Mutating a minibinder against a cyclophilin TM1367-like domain

The target is a cyclophilin TM1367-like domain-containing protein from Alphaproteobacteria.

Target sequence: MHNNDKNLILKFNSKLFEINLRNTETARLIAESVPIKSKIQTWGEEIFFNTNLQVKLEDDARDVMQLGELAFWTEGSAIAIGYGKTPVSVGQEIRLIGPCNVWADCSFKKSDFDNIKSGDEISLDWR

Starting binder sequence: QNLAGFDPEATIAKLRKLLEEKQKRPKNKDKKPSKKEREDYKEIYMDLRALFKAGREKEARELYEELREIRKQQ

Predicted starting complex, target first:
Amino acid sequence: MHNNDKNLILKFNSKLFEINLRNTETARLIAESVPIKSKIQTWGEEIFFNTNLQVKLEDDARDVMQLGELAFWTEGSAIAIGYGKTPVSVGQEIRLIGPCNVWADCSFKKSDFDNIKSGDEISLDWR
Amino acid sequence: QNLAGFDPEATIAKLRKLLEEKQKRPKNKDKKPSKKEREDYKEIYMDLRALFKAGREKEARELYEELREIRKQQ
């Protein structure tokens, strides 16, 4: 039995996104906590949304991301997705406010984030 | 564009005081962060995000770098 029917789906901006979980404690805890329904907050070319999870910072946490990585901001208990420059970016890097656990991947394009505003709905659940 | 209810000067003063307190505490590797301590850091980070949004880049960047130094000590 394969688990293709067990992929997480992130929904925002009237689109559905398949989420590929990494093999991390953060990914496991998030997957156990769905469904999550929340409101988007923005900061430069980053979106983030609150969860109820308390997760420890992992040894390989970092604040610089690549497009397509899903982060978890442990201090704020929030899932974060950087898609371009933020106020603290150096050059073209995607730099979040502080170190985050990287827990999943998705084939995002920058245009997937067009017209997003603070307060827009976002949800994460099993397929 | 409307920043009603957000006071950058008060926020900067608050953050300076909070970061000064955090810098004075010695490391305690045997003690897990309290719920209050986690909420303090969340508030600091959210205030920094707001200061950048409000165009207070110089002060925000100074505080951001100070926070990074404090976090290196932990």
């Amino acid at each position: 039995m394969h688990n293709n029917d067990k992929n997480l789906i992130l929904k925002f901006n009237s689109k559905l996104f398949e989420i590929n979980l990494r093999n991390t404690e953060t990914a496991r805890l998030i997957a156990e906590s769905v469904p999550i329904k929340s409101k988007i907050q923005t900061w430069g070319e980053e979106i983030f949304f609150n969860t109820n999870l308390q997760v420890k910072l992992e040894d390989d946490a970092r604040d610089v991301m690549q497009l397509g990585e899903l982060a978890f901001w442990t201090e704020g208990s929030a899932i974060a997705i950087g898609y371009g420059k933020t106020p603290v970016s150096v050059g073209q890097e995607i730099r979040l406010i502080g170190p985050c656990n990287v827990w999943a991947d998705c084939s995002f394009k920058k245009s997937d984030f067009d017209n997003i505003k603070s307060g827009d709905e976002i949800s994460l659940d099993w397929r | 564009q409307n920043l009603a209810g957000f006071d950058p000067e008060a926020t900067i003063a608050k953050l300076r005081k909070l970061l000064e307190e955090k810098q004075k505490r010695p490391k305690n590797k045997d003690k897990k962060p309290s719920k209050k301590e986690r909420e303090d850091y969340k508030e600091i980070y959210m205030d920094l995000r707001a200061l950048f949004k409000a165009g207070r880049e110089k002060e925000a960047r100074e505080l951001y770098e100070e926070l990074r130094e404090i976090r290196k000590q932990q």

All structures and binding outcomes here are predictions from modeled interfaces, not measurements.

Trial 1. The starting design is the first baseline. Mutating its arginine 49 to lysine, in helix 2, leaves computed binding about the same. Like arginine, lysine packs against the target's Trp43, Phe48 and Ile97, forms a salt bridge with Glu46 and makes a backbone hydrogen bond to Trp43. One long, positive side chain appears to stand in for another, and the baseline keeps Arg49.

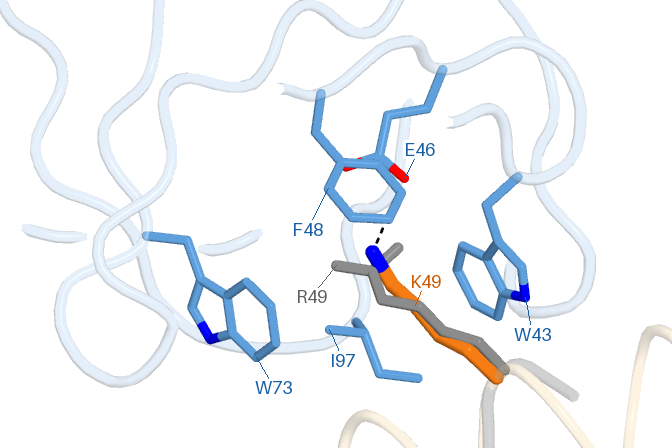
Arginine 49 to lysine, with the old side chain in gray, the new one in orange and target residues Trp43, Glu46, Phe48, Trp73 and Ile97 in blue. In every panel, a dashed line is a polar contact in that particular model; only those that persist from model to model count as bonds in the text.

Trial 2. Changing phenylalanine 52 to isoleucine, also in helix 2, sends computed binding far down. The aromatic ring lies against the target's Trp43, Pro87 and Val88, whereas isoleucine reaches only Pro87, and the binder shifts on the target. A shorter, branched side chain probably cannot span this hydrophobic patch. Phe52 stays.

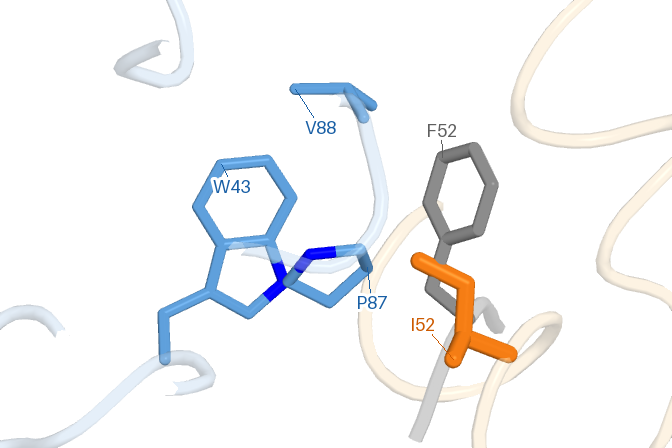
Phenylalanine 52 to isoleucine, beside target Trp43, Pro87 and Val88.

Trial 3. The mutation of glutamate 37 to aspartate has a neutral predicted effect and is not kept. Neither residue makes a lasting contact with the target from this helix 2 position, so shortening the side chain while retaining its charge plausibly matters little.

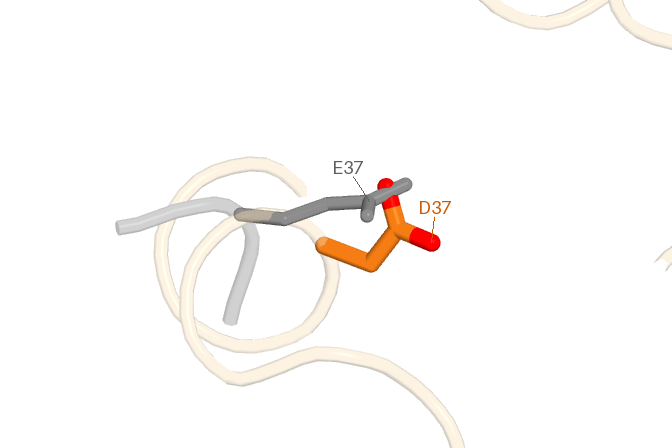
Glutamate 37 to aspartate, with no target residue near enough to draw.

Trial 4. With phenylalanine 52 to leucine, the predicted effect is strongly negative, and the baseline stands. The mutant cannot be placed reliably on the target, so its contacts are unknown. Leucine is hydrophobic too, which suggests that the target's Trp43, Pro87 and Val88 need the size or flat shape of the ring.

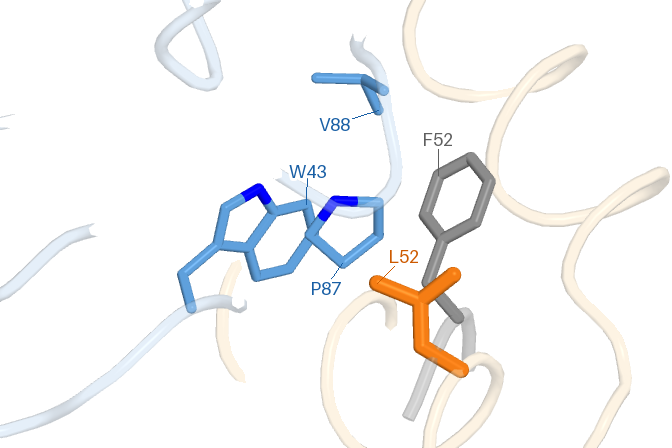
Phenylalanine 52 to leucine, with target Trp43, Pro87 and Val88.

Trial 5. Mutating leucine 67 to isoleucine, in helix 3, leaves computed binding essentially level. Neither isomer engages the target consistently. Elsewhere, binder Tyr64 gains hydrogen bonds to target Asp63 and the Leu96 backbone, while binder Met46 loses its packing on target Phe48 and Trp73. These changes may offset each other, and Leu67 remains.

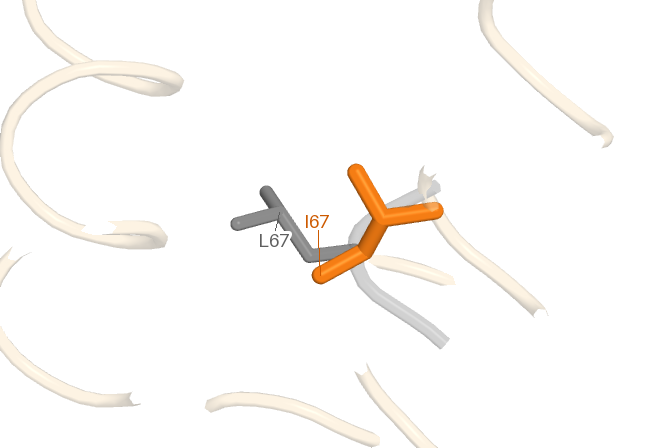
Leucine 67 to isoleucine, with no target residue close enough to show.

Trial 6. The helix 2 mutation leucine 48 to histidine makes computed binding go down sharply and is discarded. Leucine only grazes the target's Ile97, yet the histidine design has no dependable bound arrangement. So light a contact does not explain the loss, although a polar ring might disturb hydrophobic packing nearby.

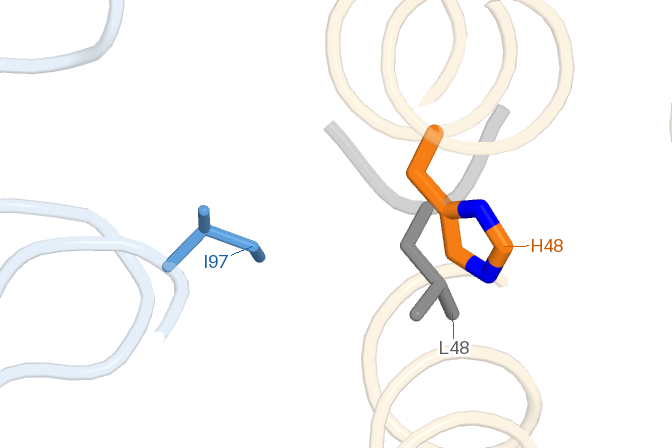
Binder leucine 48 to histidine, near target Ile97.

Trial 7. Changing arginine 49 to leucine has little predicted effect, so the baseline is unchanged. Leucine gives up the salt bridge to target Glu46 and the backbone hydrogen bond to Trp43, and rests against Trp43, Trp73 and Ile97. The positive charge thus seems dispensable, and much of arginine's contribution may come from the nonpolar part of its side chain.

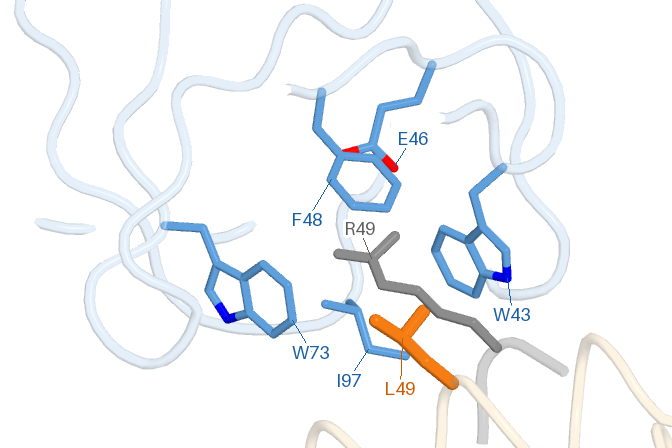
Arginine 49 to leucine, among target Trp43, Glu46, Phe48, Trp73 and Ile97.

Trial 8. For binder leucine 48 to phenylalanine, the predicted effect is negative. The ring packs more fully against target Ile97 than leucine does. However, binder Met46 loses contact with the target's Phe48 and Trp73, and binder Arg49 loses its backbone hydrogen bond to target Trp43. The extra bulk may unsettle helix 2 by more than new contacts from helix 3 can repay. Leu48 is retained.

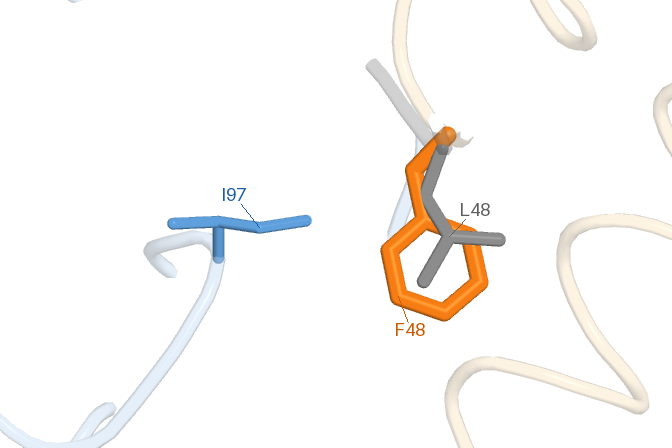
Binder leucine 48 to phenylalanine, next to target Ile97.

Trial 9. On mutating tyrosine 45 to arginine, in helix 2, computed binding goes up. Tyrosine packs against the target's Trp73, Glu75 and Ile97. Arginine preserves that packing, extends it to Gly98, and adds a salt bridge with Glu75 and a hydrogen bond to the Ile97 backbone. Its hydrocarbon stem and charged, hydrogen-donating tip likely suit a site where nonpolar surface adjoins an acid. The Arg45 design becomes the baseline.

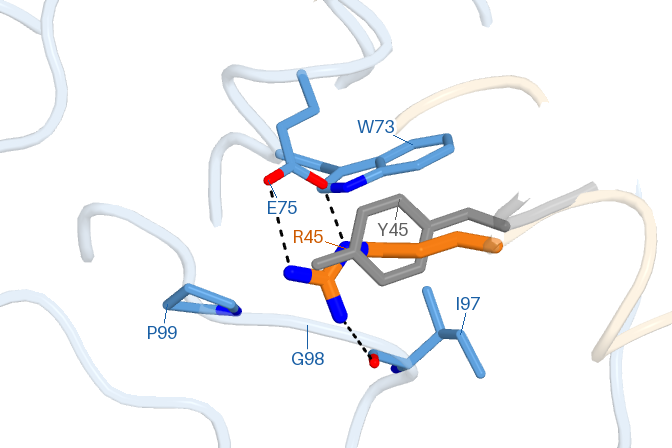
Tyrosine 45 to arginine, with target Trp73, Glu75, Ile97, Gly98 and Pro99.

Trial 10. Changing aspartate 30 to proline leaves computed binding about where it was. This binder loop position has no persistent contact with the target in either form, which may be why removing a charge and restricting the backbone make little difference. The mutation is not carried forward.

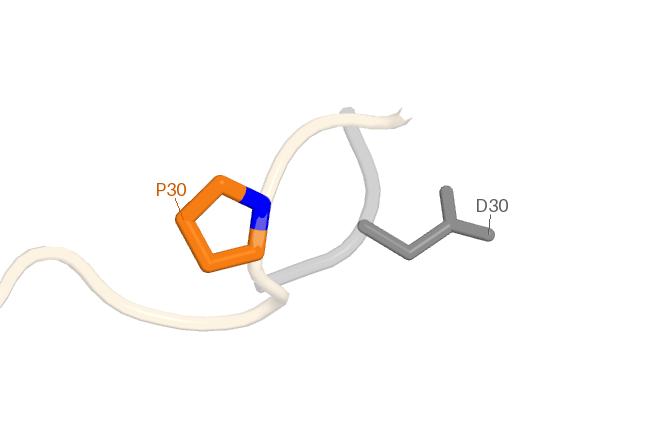
Aspartate 30 to proline, with the old binder overlaid on the new pose and no target residue near enough to draw.

Trial 11. For arginine 49 to methionine, the predicted effect is positive. Methionine keeps the packing on target Trp43, Phe48 and Ile97, while losing the Trp73 contact, the Glu46 salt bridge and the backbone hydrogen bond to Trp43. Among other changes, binder Lys53 gains a hydrogen bond to target Gln41, and binder Tyr64 now touches target Arg95. Since lysine and leucine were neutral, albeit on an earlier baseline, the advantage may lie in being long, flexible and nonpolar at once. Met49 joins Arg45 in the baseline.

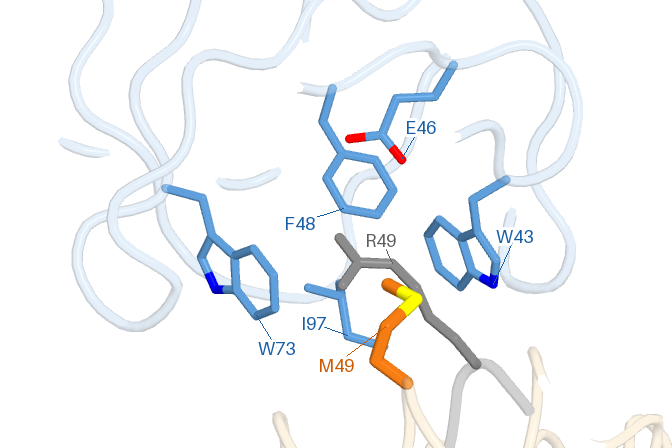
Arginine 49 to methionine, among target Trp43, Glu46, Phe48, Trp73 and Ile97.

Trial 12. Mutating lysine 42 to glycine, in helix 2, hardly moves computed binding. Lysine lies against the target's Glu75, which glycine only brushes. That packing seems to add little, perhaps because binder Arg45 already pairs with the same acid. The baseline keeps Lys42.

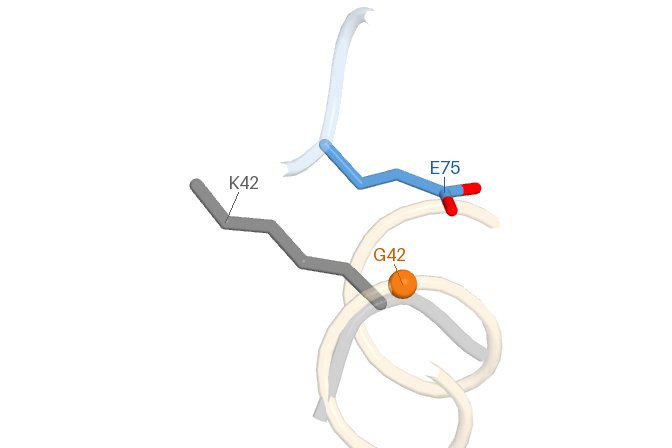
Lysine 42 to glycine, beside target Glu75.

Trial 13. The predicted effect of methionine 46 to threonine, in helix 2, is neutral. The shorter threonine scarcely reaches target Trp73, where methionine had packed, but binder Arg45 picks up contact with that ring and a hydrogen bond to the target's Ile97 backbone. The neighbor may be compensating. Met46 stays.

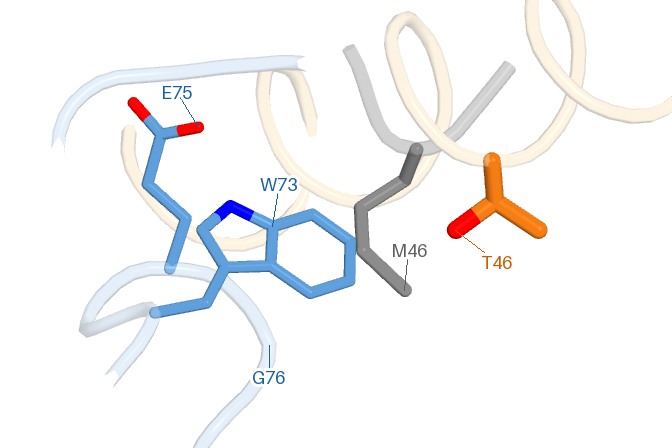
Methionine 46 to threonine, with target Trp73, Glu75 and Gly76.

Trial 14. With arginine 38 to leucine, in helix 2, computed binding goes down, and the mutation is dropped. In this baseline arginine has no stable partner on the target, whereas leucine packs against target Glu75. Nearby, binder Lys42 moves from target Glu75 to Gly76. These contacts do not clearly account for the decline.

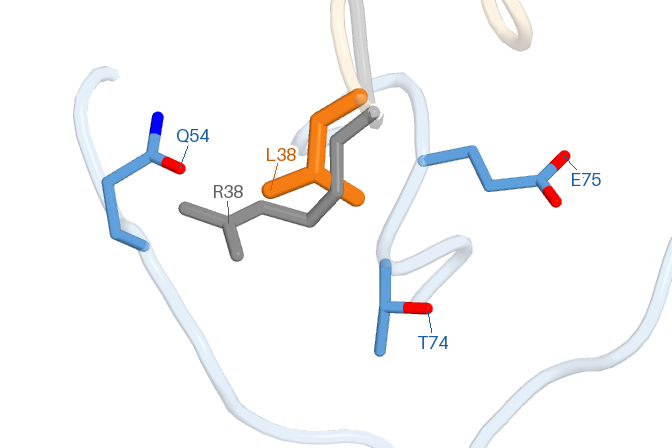
Arginine 38 to leucine near target Gln54, Thr74 and Glu75, with the old binder overlaid on the new pose.

Trial 15. Changing glutamate 57 to aspartate, in helix 3, makes no appreciable difference to computed binding. Glutamate just skims the target's Pro87, and the shorter aspartate has no regular contact. Such a marginal touch appears expendable, and the baseline stands.

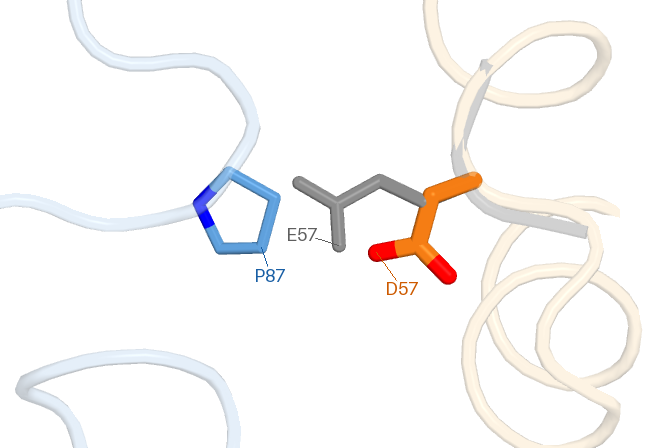
Glutamate 57 to aspartate, near target Pro87.

Trial 16. Mutating tyrosine 64 to arginine, in helix 3, has a large negative predicted effect. Tyrosine packs against the target's Val88, Arg95 and Ile97. Arginine manages only a glancing contact with Val88, and the binder changes position. Losing the ring probably removes valuable hydrophobic packing, and a positive charge near target Arg95 may add to the cost. Tyr64 is kept.

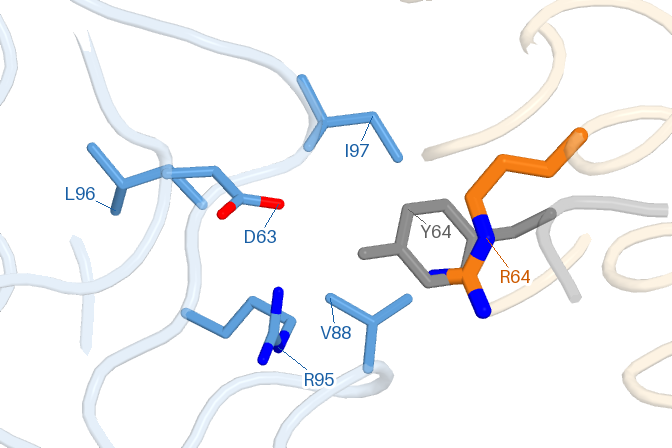
Tyrosine 64 to arginine, with target Asp63, Val88, Arg95, Leu96 and Ile97.

Trial 17. After the helix 3 mutation arginine 68 to tryptophan, computed binding goes down. Arginine sits near the target's like-charged Arg95, so removing its charge might seem helpful, but tryptophan makes only faint contact with target Asp63 and Arg95. A bulky ring may be a poor match for this charged patch. Arg68 remains.

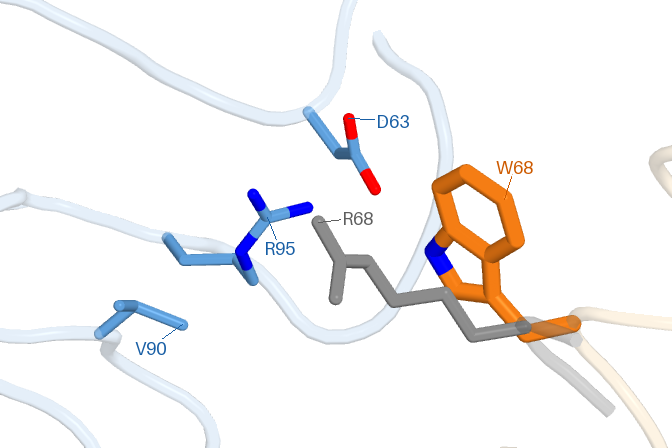
Arginine 68 to tryptophan, near target Asp63, Val90 and Arg95.

Trial 18. Changing arginine 38 to valine leaves computed binding roughly unchanged, and the baseline holds. Valine gains packing against target Glu75, as leucine did, so that contact does not explain their different outcomes. Both designs also lose the hydrogen bond from binder Lys53 to target Gln41, suggesting that this loss alone is not decisive.

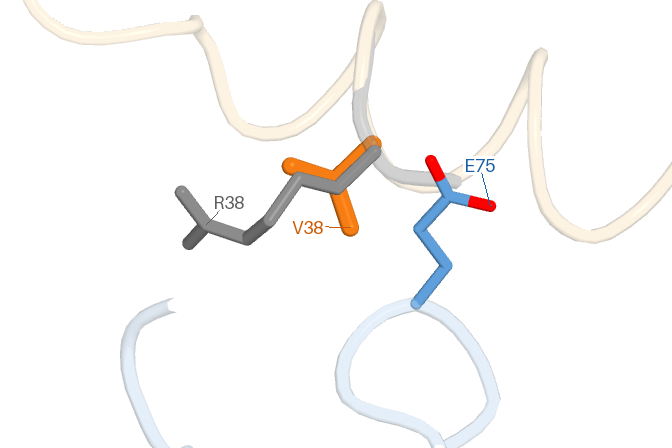
Arginine 38 to valine beside target Glu75, with the old binder overlaid on the new pose.

Trial 19. With phenylalanine 52 to valine, computed binding goes down steeply, and the mutation is rejected. In this baseline the ring covers the target's Trp43, Pro87, Val88 and Ile97. Valine retains only Pro87, and the binder is displaced. As with isoleucine and leucine, a smaller aliphatic side chain seems unable to replace the broad aromatic surface.

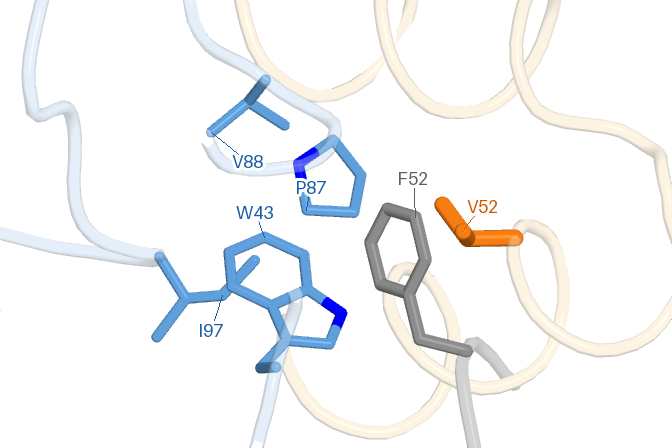
Phenylalanine 52 to valine, with target Trp43, Pro87, Val88 and Ile97.

The best design overall carries tyrosine 45 to arginine and arginine 49 to methionine. Its computed binding is far above that of the starting design, and its interface is predicted with confidence.

Final binder sequence: QNLAGFDPEATIAKLRKLLEEKQKRPKNKDKKPSKKEREDYKEIRMDLMALFKAGREKEARELYEELREIRKQQ

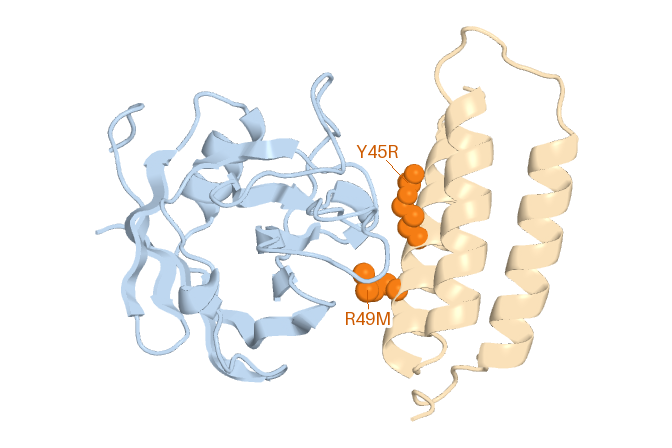
The whole final complex, with the target in pale blue, the binder in pale orange and the changed side chains, Arg45 and Met49, as orange spheres.

The predictions favor a binder that covers the target's hydrophobic surface from helices 2 and 3, chiefly through positions 45, 49, 52 and 64. Position 45 does better with arginine, which can pair with target Glu75 while packing against Ile97 and Gly98. Position 49 does best, among the residues tried, with flexible, nonpolar methionine against target Trp43, Phe48 and Ile97. Aromatic rings are favored at the other two: Phe52 across target Trp43, Pro87, Val88 and Ile97, and Tyr64 against target Val88, Arg95 and Ile97.

In the binder, the predictions argue most strongly against smaller aliphatic residues at 52, arginine at 64 and histidine in place of Leu48. They also disfavor phenylalanine at 48, tryptophan at 68 and leucine at 38, while the mutations tried at 30, 37, 42, 46, 57 and 67 are tolerated without predicted gain.